Variants of an antibody Fv against a cyclophilin-like domain

Target, a cyclophilin-like domain-containing protein from Micrococcales: MAPSPSTTPDSTATTPGTAVIVTIGSTTLRGQLWDNVAARDLATRLPLTATFRDYNAIEKTTHLELALTMEGMPVGDDPSPGEIGWYAPTSDLVLYYGDVGYWNGIARLGSFDSAGIELLAAGLRDVSVTIAPADG

Starting Fv: VH: QVQLVQSGAEVKKPGASVKVSCKASGYSFTVGEQNWVRQAPGQGLEWMGDIRLATGETQYDKKFQGRVTMTRDTSISTAYMELSRLRSDDTAVYYCARLHKGTRGQPTKMVWGQGTTVTVSS VL: DIQMTQSPSFLSASVGDRVTITCRASQGVGKRLAWYQQKPEKAPKRLIYAAKWLDSGVPSRFSGSGSGTEFTLTISSLQPEDFATYYCQQEYYWEWTFGQGTKLEIK

Structure prediction before any mutation:
């Protein structure tokens, strides 16, 4: 009897999920929320409009009264510029535009078009942001 | 190792200026903001302002607006705070502080310089 | 302008005591509050960030709590090296604001 069926490789940890539109001030950008528990929780709360405040010239943040679900998320992470994140210690939704480094309590949720990096870095310290499903 | 090393102690007369330096070692000097804080003898901590290290954009506490200038030289990883028209009540220890991303795998840390004593006396 | 007020300003305690220091903000700062320890002639050292998270290398006898306008630092069993001045600090706004400090001395 001949050996063995083949197996296919598993998918990566950052599996694509839900397409979103990220509007920063008057500029509309494409983005996505990845398929993880915290990102899926955020997706159920869209559309979301809030004022995001600058922190340390690397990110803009807004506080959510209801924390995102973190069950099954890593203890911490090291996000990249152009990513959407959650900072559990302060219950902040985060748009990263600089090099933050590793922090316990960071969950990476998704990304936005790289044009947003310069837009966030060059813009006002406080900015209105809307995150909405791409296919209404 | 991540360090902020400040220039040495200074003695000044009223009306002079002082410029304190803060040299960073490690990676990623141009990421984030450099904060400046002072502490008069026997007193608490007083925030003076910050500078965005990538752009040079500054914000100052209103108490120091018009007398303080914060700059940086990215080529030597050094931030500066200059305080002009010194008065005797500017006698204090001056600190620089920032969040610093270390080498790969190390958590981001809050780092303070060792402090620079500035004495203003007639 | 945001005000940060610590209580008490001065505290006398013995080794082994449980010590509590409070910090009140004049406006809400969410959870963007830090606690610092400062010993004589030394730079401040951050102990707690984001209201309750221990910084690297900080002993587990230190803990923080609170959100919005009221925050607490607790030392569960005071050690000889804990006699110092403690400051709260908000960073919710772009400026930093420190409390006036709490000096903790041996009884």
């Amino acid at each position: 009897m001949a050996p063995s069926p083949s197996t296919t490789p598993d998918s990566t940890a950052t599996t694509p999920g839900t397409a979103v539109i990220v509007t920063i001030g008057s500029t509309t950008l494409r983005g996505q929320l990845w398929d993880n528990v915290a990102a899926r929780d955020l997706a159920t709360r869209l559309p979301l409009t809030a004022t995001f405040r600058d922190y340390n010239a690397i990110e803009k943040t807004t506080h959510l009264e209801l924390a995102l679900t973190m069950e099954g998320m890593p203890v911490g992470d090291d996000p990249s510029p152009g990513e959407i994140g959650w900072y559990a210690p302060t219950s902040d939704l985060v748009l990263y535009y600089g090099d933050v480094g590793y922090w316990n309590g960071i969950a990476r949720l998704g990304s936005f078009d790289s044009a947003g990096i310069e837009l966030l870095a060059a813009g006002l310290r406080d900015v209105s942001v809307t995150i909405a499903p791409a296919d209404g | 190792q991540v360090q902020l090393v400040q220039s040495g102690a200074e003695v000044k007369k009223p009306g002079a200026s002082v410029k304190v330096s803060c040299k960073a070692s490690g990676y990623s000097f141009t990421v984030g903001e450099q904060n400046w804080v002072r502490q008069a003898p026997g007193q608490g901590l007083e925030w003076m302002g910050d500078i965005r290290l990538a752009t040079g954009e500054t914000q100052y506490d209103k108490k120091f607006q018009g007398r303080v200038t914060m700059t940086r030289d990215t080529s030597i990883s050094t931030a500066y705070m200059e305080l002009s028209r010194l008065r005797s009540d500017d006698t204090a220890v001056y600190y620089c502080a920032r969040l610093h991303k270390g080498t790969r795998g190390q958590p981001t840390k809050m780092v303070w310089g060792q402090g620079t004593t500035v004495t203003v006396s007639s | 302008d945001i005000q940060m007020t610590q209580s008490p300003s001065f505290l006398s305690a013995s080794v082994g005591d449980r010590v509590t220091i409070t910090c009140r903000a004049s406006q809400g700062v969410g959870k963007r509050l830090a606690w610092y320890q400062q010993k004589p002639e030394k730079a401040p050292k951050r102990l707690i960030y984001a209201a309750k998270w221990l910084d690297s290398g900080v002993p587990s006898r230190f803990s923080g709590s609170g959100s919005g306008t009221e925050f607490t630092l607790t030392i569960s069993s005071l050690q000889p090296e804990d006699f110092a001045t403690y400051y709260c600090q908000q960073e919710y706004y772009w400026e930093w604001t420190f409390g006036q400090g709490t000096k903790l001395e041996i009884k």

The site combined charged target residues (Arg53, Asp54, Asp92, Asp99, Arg125) with the rings of Tyr55, Pro89, Tyr102 and Trp103. Binder residues are marked VH or VL, and unmarked residues are the target's; numbering is sequential along each chain. All structures and effects on binding were computed, and none was measured in the laboratory. Each step altered the template, the best design up to that point.

1. VH Arg52 was changed to Val and VL Trp53 to Ser. The arginine had formed a salt bridge with Asp54 and lain against Ala57 and Arg125, while the tryptophan had covered Pro89. The variant was predicted to be a far weaker binder than the template. It could not be placed reliably on the target. Loss of the charge pair, the ring packing or both may have been responsible.

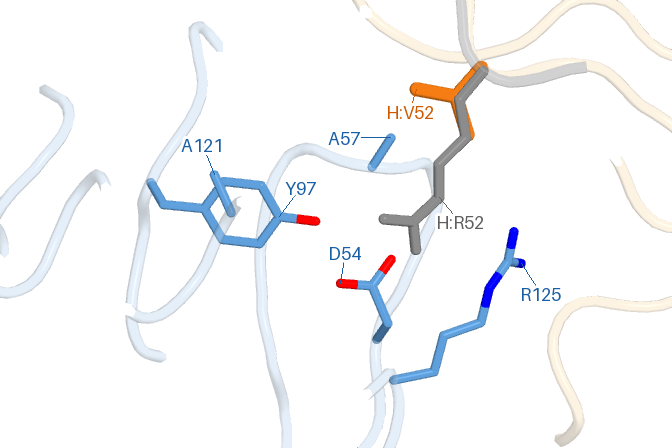
VH Arg52 to Val, overlaid on the template's pose, with the old side chain gray, the new one orange, and target Asp54, Ala57 and Arg125 blue. Dashes in these pictures mark polar contacts in a single prediction; the discussion ignores those that don't recur across predictions.

2. VH Thr108, in CDR-H3, was changed to Ile. It had hydrogen-bonded to the Val100 backbone, paired its main chain with that of Tyr102 and rested on Trp103. In silico, affinity declined sharply relative to the template. No dependable pose emerged, but isoleucine lacks the hydroxyl and may have been too bulky here.

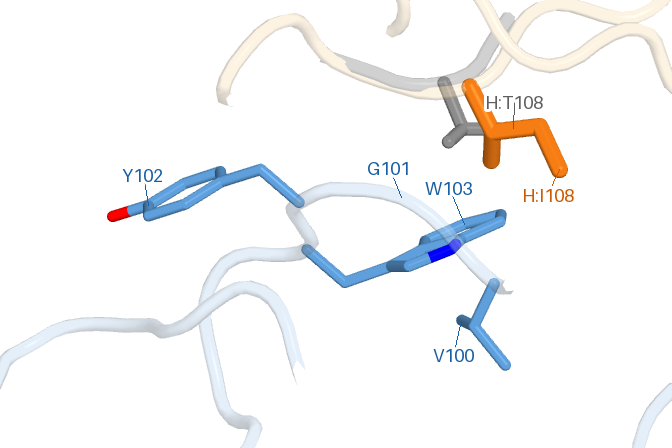
VH Thr108 to Ile, beside Val100, Tyr102 and Trp103.

3. VL Arg32, which lay against Tyr55 and formed a salt bridge with Asp92, was changed to Ile. This amounted to a large loss for predicted binding. The pose was uncertain; a shorter, uncharged side chain presumably could not replace the pairing with Asp92.

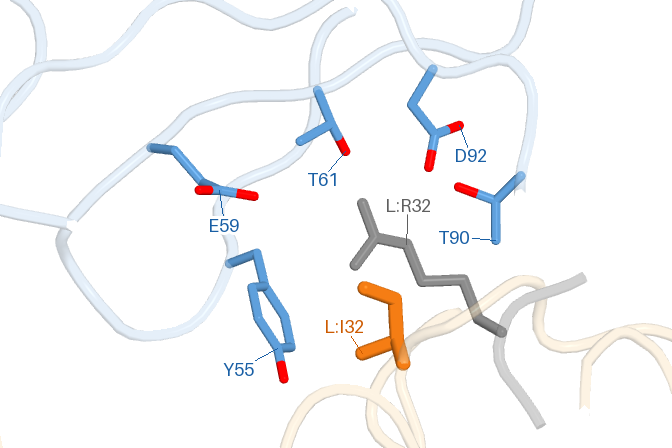
VL Arg32 to Ile, near Tyr55, Thr90 and Asp92.

4. VL Tyr93 was changed to Lys and VL Trp94 to Tyr. They had only grazed Arg53 and Arg125, respectively. So changed, the Fv was expected to bind less readily. The lysine still grazed Arg53, whereas the new tyrosine contacted Arg53 and hydrogen-bonded to Asp126 and the backbones of Asp54 and Arg125. The pose shifted: VH Asp50 paired with Arg125, but CDR-H1 lost contacts with Asn56 and Asp99. That shift may have outweighed the gains, although neither change could be blamed alone.

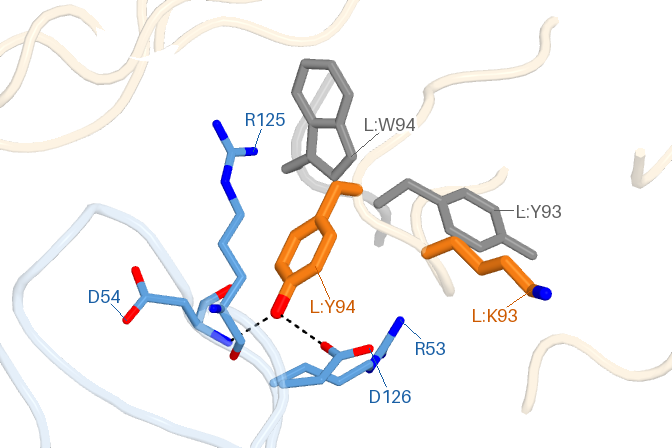
VL Tyr93 to Lys and VL Trp94 to Tyr, with Arg53, Asp54, Arg125 and Asp126.

5. VL Trp94, at the fringe of Arg125, was changed to Thr. The modelled association was stronger than in the template, and the change was carried forward. Threonine settled against Asp54 and Arg125. Salt bridges formed from VH Asp50 to Arg125 and from VH Lys101 to Asp78, although VH Gln59 lost its hydrogen bond to Arg125. The smaller side chain probably left Arg125 more room.

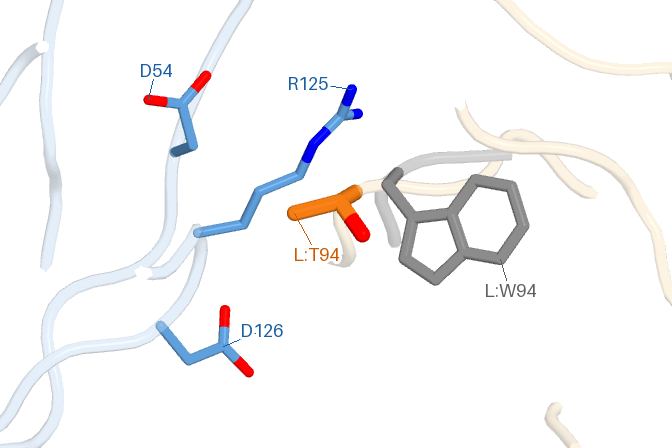
VL Trp94 to Thr, with Asp54, Arg125 and Asp126.

6. VH Gly32, which brushed Asn56, Ala57 and Ile58, was changed to Ser. The variant was about equal to the template in predicted binding and was not kept. Serine lightly touched Asn56 and Ala57. Elsewhere, a backbone hydrogen bond to Tyr102 appeared while one to Val100 and the Asp78 salt bridge disappeared, suggesting a roughly even trade.

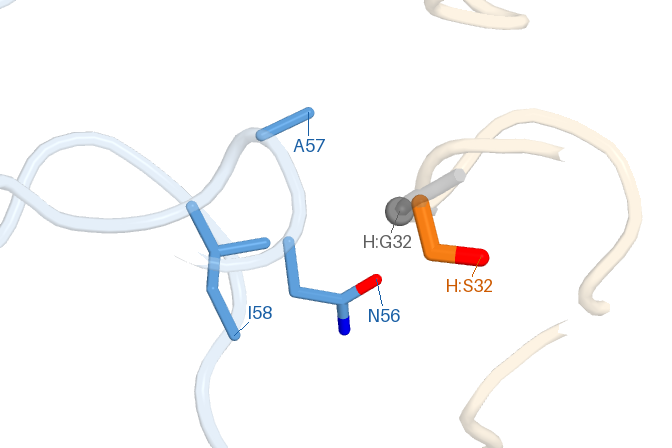
VH Gly32 to Ser, beside Asn56, Ala57 and Ile58.

7. VH Glu33 was changed to Asp. The glutamate had contacted Asn56 and Ala57, made a backbone hydrogen bond to Asn56 and paired with Arg125, while lying near the similarly charged Asp54. Computed affinity fell below the template's. Aspartate lost the Ala57 contact but kept the rest, including the probable repulsion from Asp54. Contacts elsewhere with Asp78, Asp99 and Trp103 lapsed, though these losses did not clearly explain the decline.

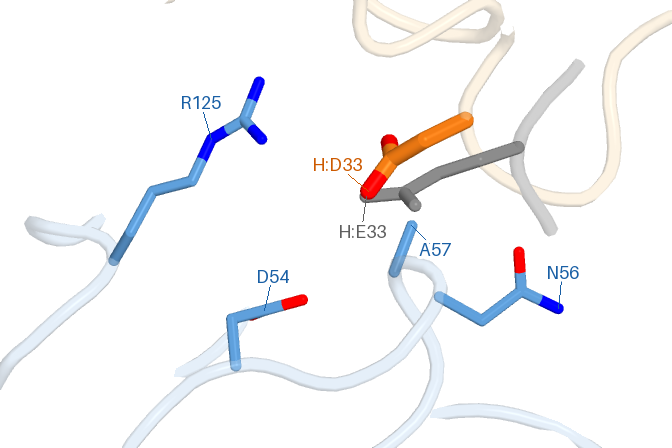
VH Glu33 to Asp, among Asp54, Asn56, Ala57 and Arg125.

8. VL Ala50, which sat against Pro89, was changed to Tyr. The prediction was a loss for binding. The ring lay on Tyr87 and Thr90 instead, and CDR-H1 lost interactions with Asn56, Ala57 and Asp99. The extra bulk may have nudged the Fv out of its fit.

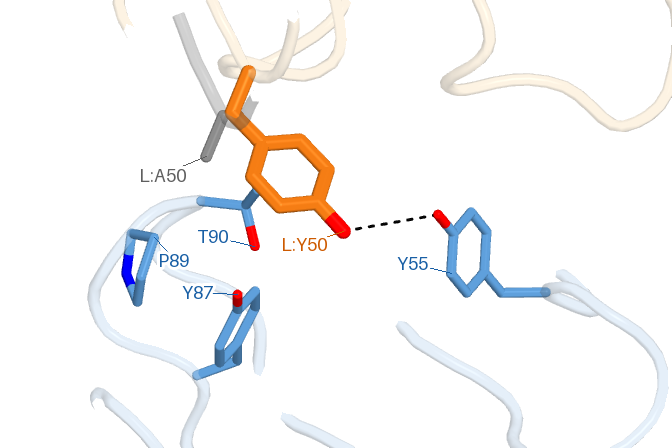
VL Ala50 to Tyr, near Tyr87, Pro89 and Thr90.

9. VH Glu33, which touched Asn56 and Ala57 and paired with Arg125 close to Asp54, was changed to Ala. The Fv was now predicted to bind more readily and became the template. Alanine kept only the backbone hydrogen bond to Asn56, and the same outlying contacts lapsed as in step 7. Removing the negative charge beside Asp54 was therefore probably worth more than the salt bridge.

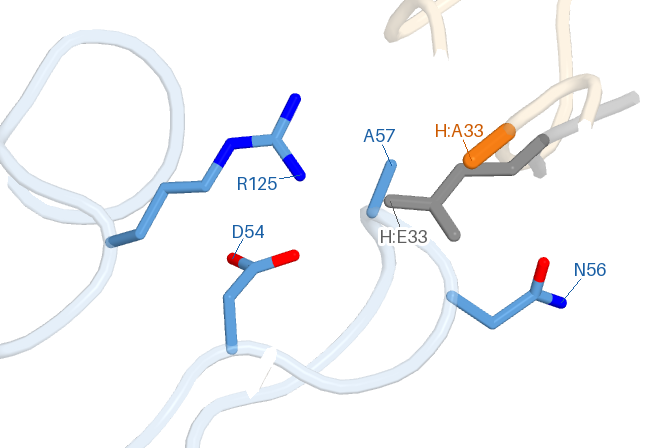
VH Glu33 to Ala, among Asp54, Asn56, Ala57 and Arg125.

10. VH His100 was changed to Gly and VH Thr108 to Pro. The histidine had made no lasting target contact; the threonine, in this template, had touched and hydrogen-bonded to Trp103. The modelled association was stronger than in the template, and both changes were kept. Glycine stayed clear of the target and proline lay against Trp103. VH Val31 regained Asp99, VH Leu99 regained Trp103, and VH Ala33 added a main-chain hydrogen bond with Asn56. Both new residues alter backbone preferences and may have reshaped CDR-H3 favorably, but their contributions were not separated.

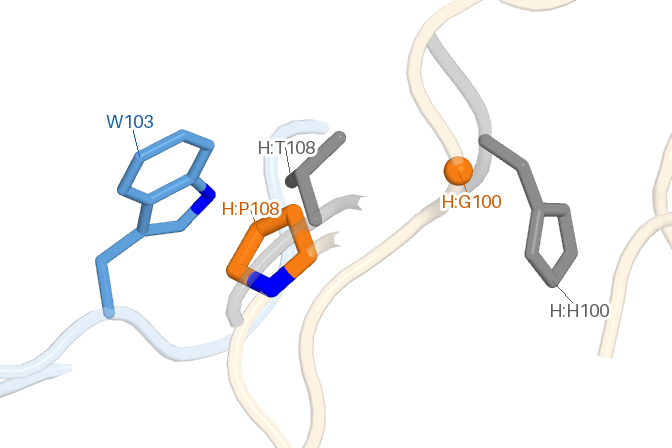
VH His100 to Gly and VH Thr108 to Pro, with Trp103.

11. VH Arg52 was changed to Leu. Besides pairing with Asp54 and contacting Ala57 and Arg125, it had hydrogen-bonded to Tyr97 and the backbones of Ala121 and Gly123. The variant was predicted to be a weaker binder than the template. Leucine preserved only the packing, suggesting that arginine's polar interactions mattered despite the nearby positive charges of Lys60 and Arg125.

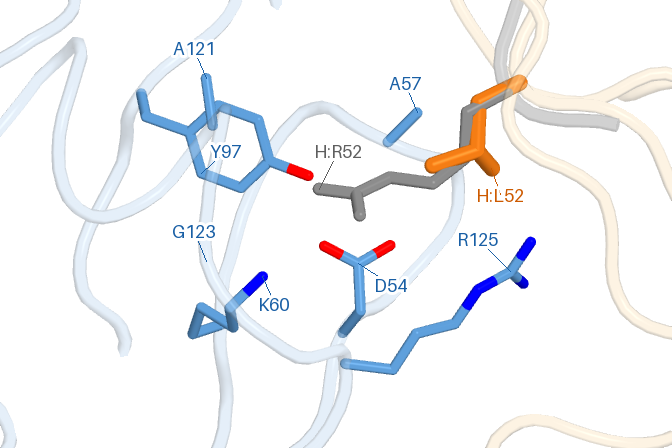
VH Arg52 to Leu, with Asp54, Tyr97, Ala121, Gly123 and Arg125.

12. VH Arg104, which leaned on Tyr102, was changed to Lys. In silico, affinity was on par with the template, which was retained. Lysine made the same contact, so either long, basic side chain apparently served.

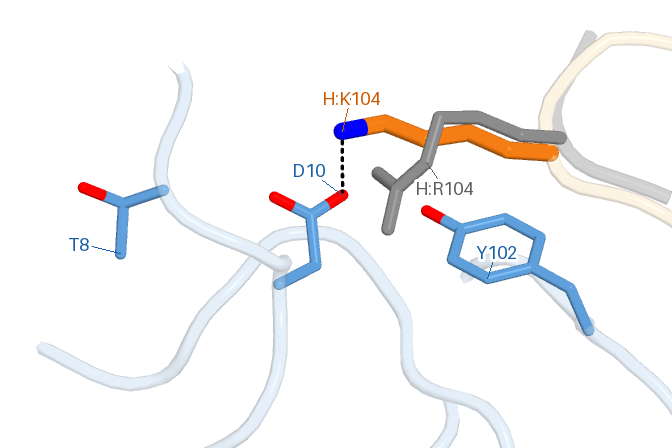
VH Arg104 to Lys, near Thr8, Asp10 and Tyr102.

13. VH Asp50, a salt-bridge partner of Arg125, was changed to Trp. This counted as a loss for predicted binding. The indole contacted Asp54, Asn56 and Leu124, but Arg125 lost its salt bridges both here and with VH Glu57. The new packing seemingly could not repay those charge pairs.

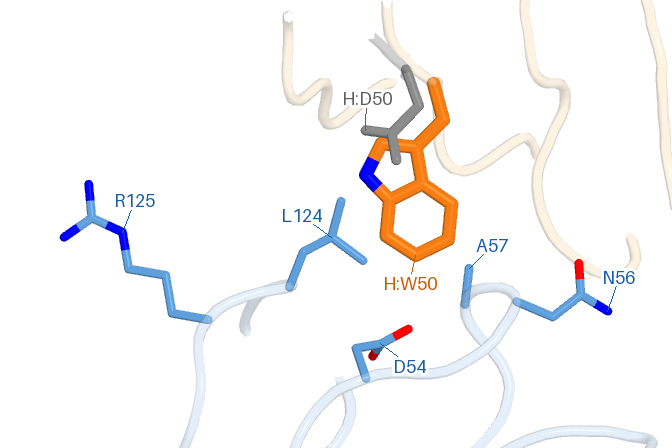
VH Asp50 to Trp, with Asp54, Asn56, Leu124 and Arg125.

14. VL Thr94, which rested against Arg125, was changed to Arg. The resulting Fv was expected to bind less readily. The new arginine met Leu124 instead, and the salt bridges from VH Asp50 to Arg125 and from VH Arg52 to Asp54 broke. A long, positive side chain probably crowded and repelled Arg125.

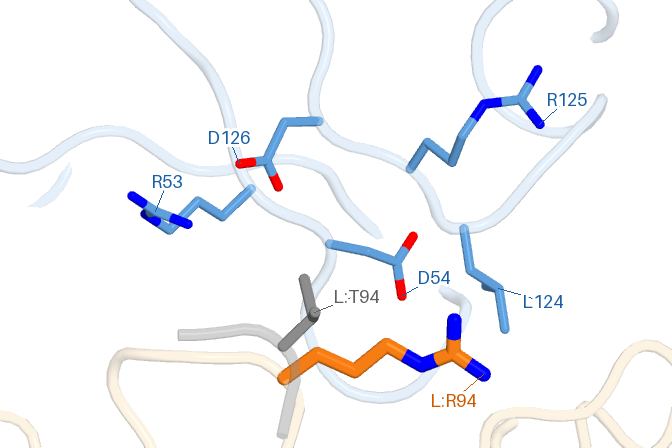
VL Thr94 to Arg, near Asp54, Leu124 and Arg125.

15. VH Gln106, which had no persistent target contact, was changed to Thr. The modelled association was about as strong as in the template, and the change was not adopted. Threonine also stayed off the target, which likely explained the indifference.

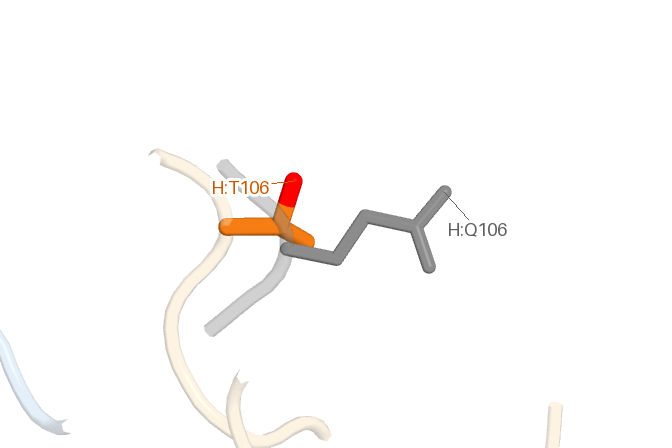
VH Gln106 to Thr, with no target residue near enough to show.

The best design was that of step 10, which combined VH Glu33 to Ala, VH His100 to Gly, VH Thr108 to Pro and VL Trp94 to Thr. It was predicted to bind far better than the starting Fv, with a confidently modelled interface.

Final Fv: VH: QVQLVQSGAEVKKPGASVKVSCKASGYSFTVGAQNWVRQAPGQGLEWMGDIRLATGETQYDKKFQGRVTMTRDTSISTAYMELSRLRSDDTAVYYCARLGKGTRGQPPKMVWGQGTTVTVSS VL: DIQMTQSPSFLSASVGDRVTITCRASQGVGKRLAWYQQKPEKAPKRLIYAAKWLDSGVPSRFSGSGSGTEFTLTISSLQPEDFATYYCQQEYYTEWTFGQGTKLEIK

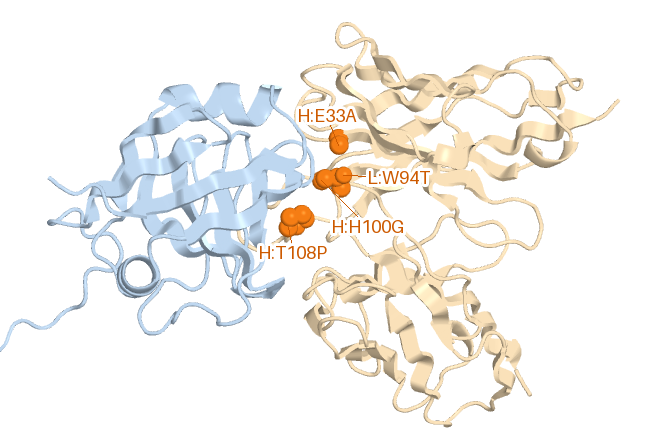
The final complex, with the target pale blue, the Fv pale orange and side chains that differ from the start as orange spheres.

Overall, the predictions favored matched charges: acidic VH Asp50 and VH Glu57 for Arg125, VH Arg52 for Asp54, and VL Arg32 for Asp92. VH Lys101 also paired with Asp99, although it was never varied. Nonpolar packing came from VH Leu99 on Tyr55 and Trp103, VL Trp53 on Pro89, and VH Pro108 on Trp103, the last favored in combination with VH Gly100. Small, uncharged side chains were preferred at VH 33, VL 50 and VL 94, whereas VH 32, VH 104 and VH 106 tolerated the modest changes tried. The predictions argued against an acid at VH 33 beside Asp54, a long basic residue at VL 94 beside Arg125, isoleucine at VH 108, a bulky ring at VL 50, and hydrophobic replacements for the charges at VH 50, VH 52 and VL 32.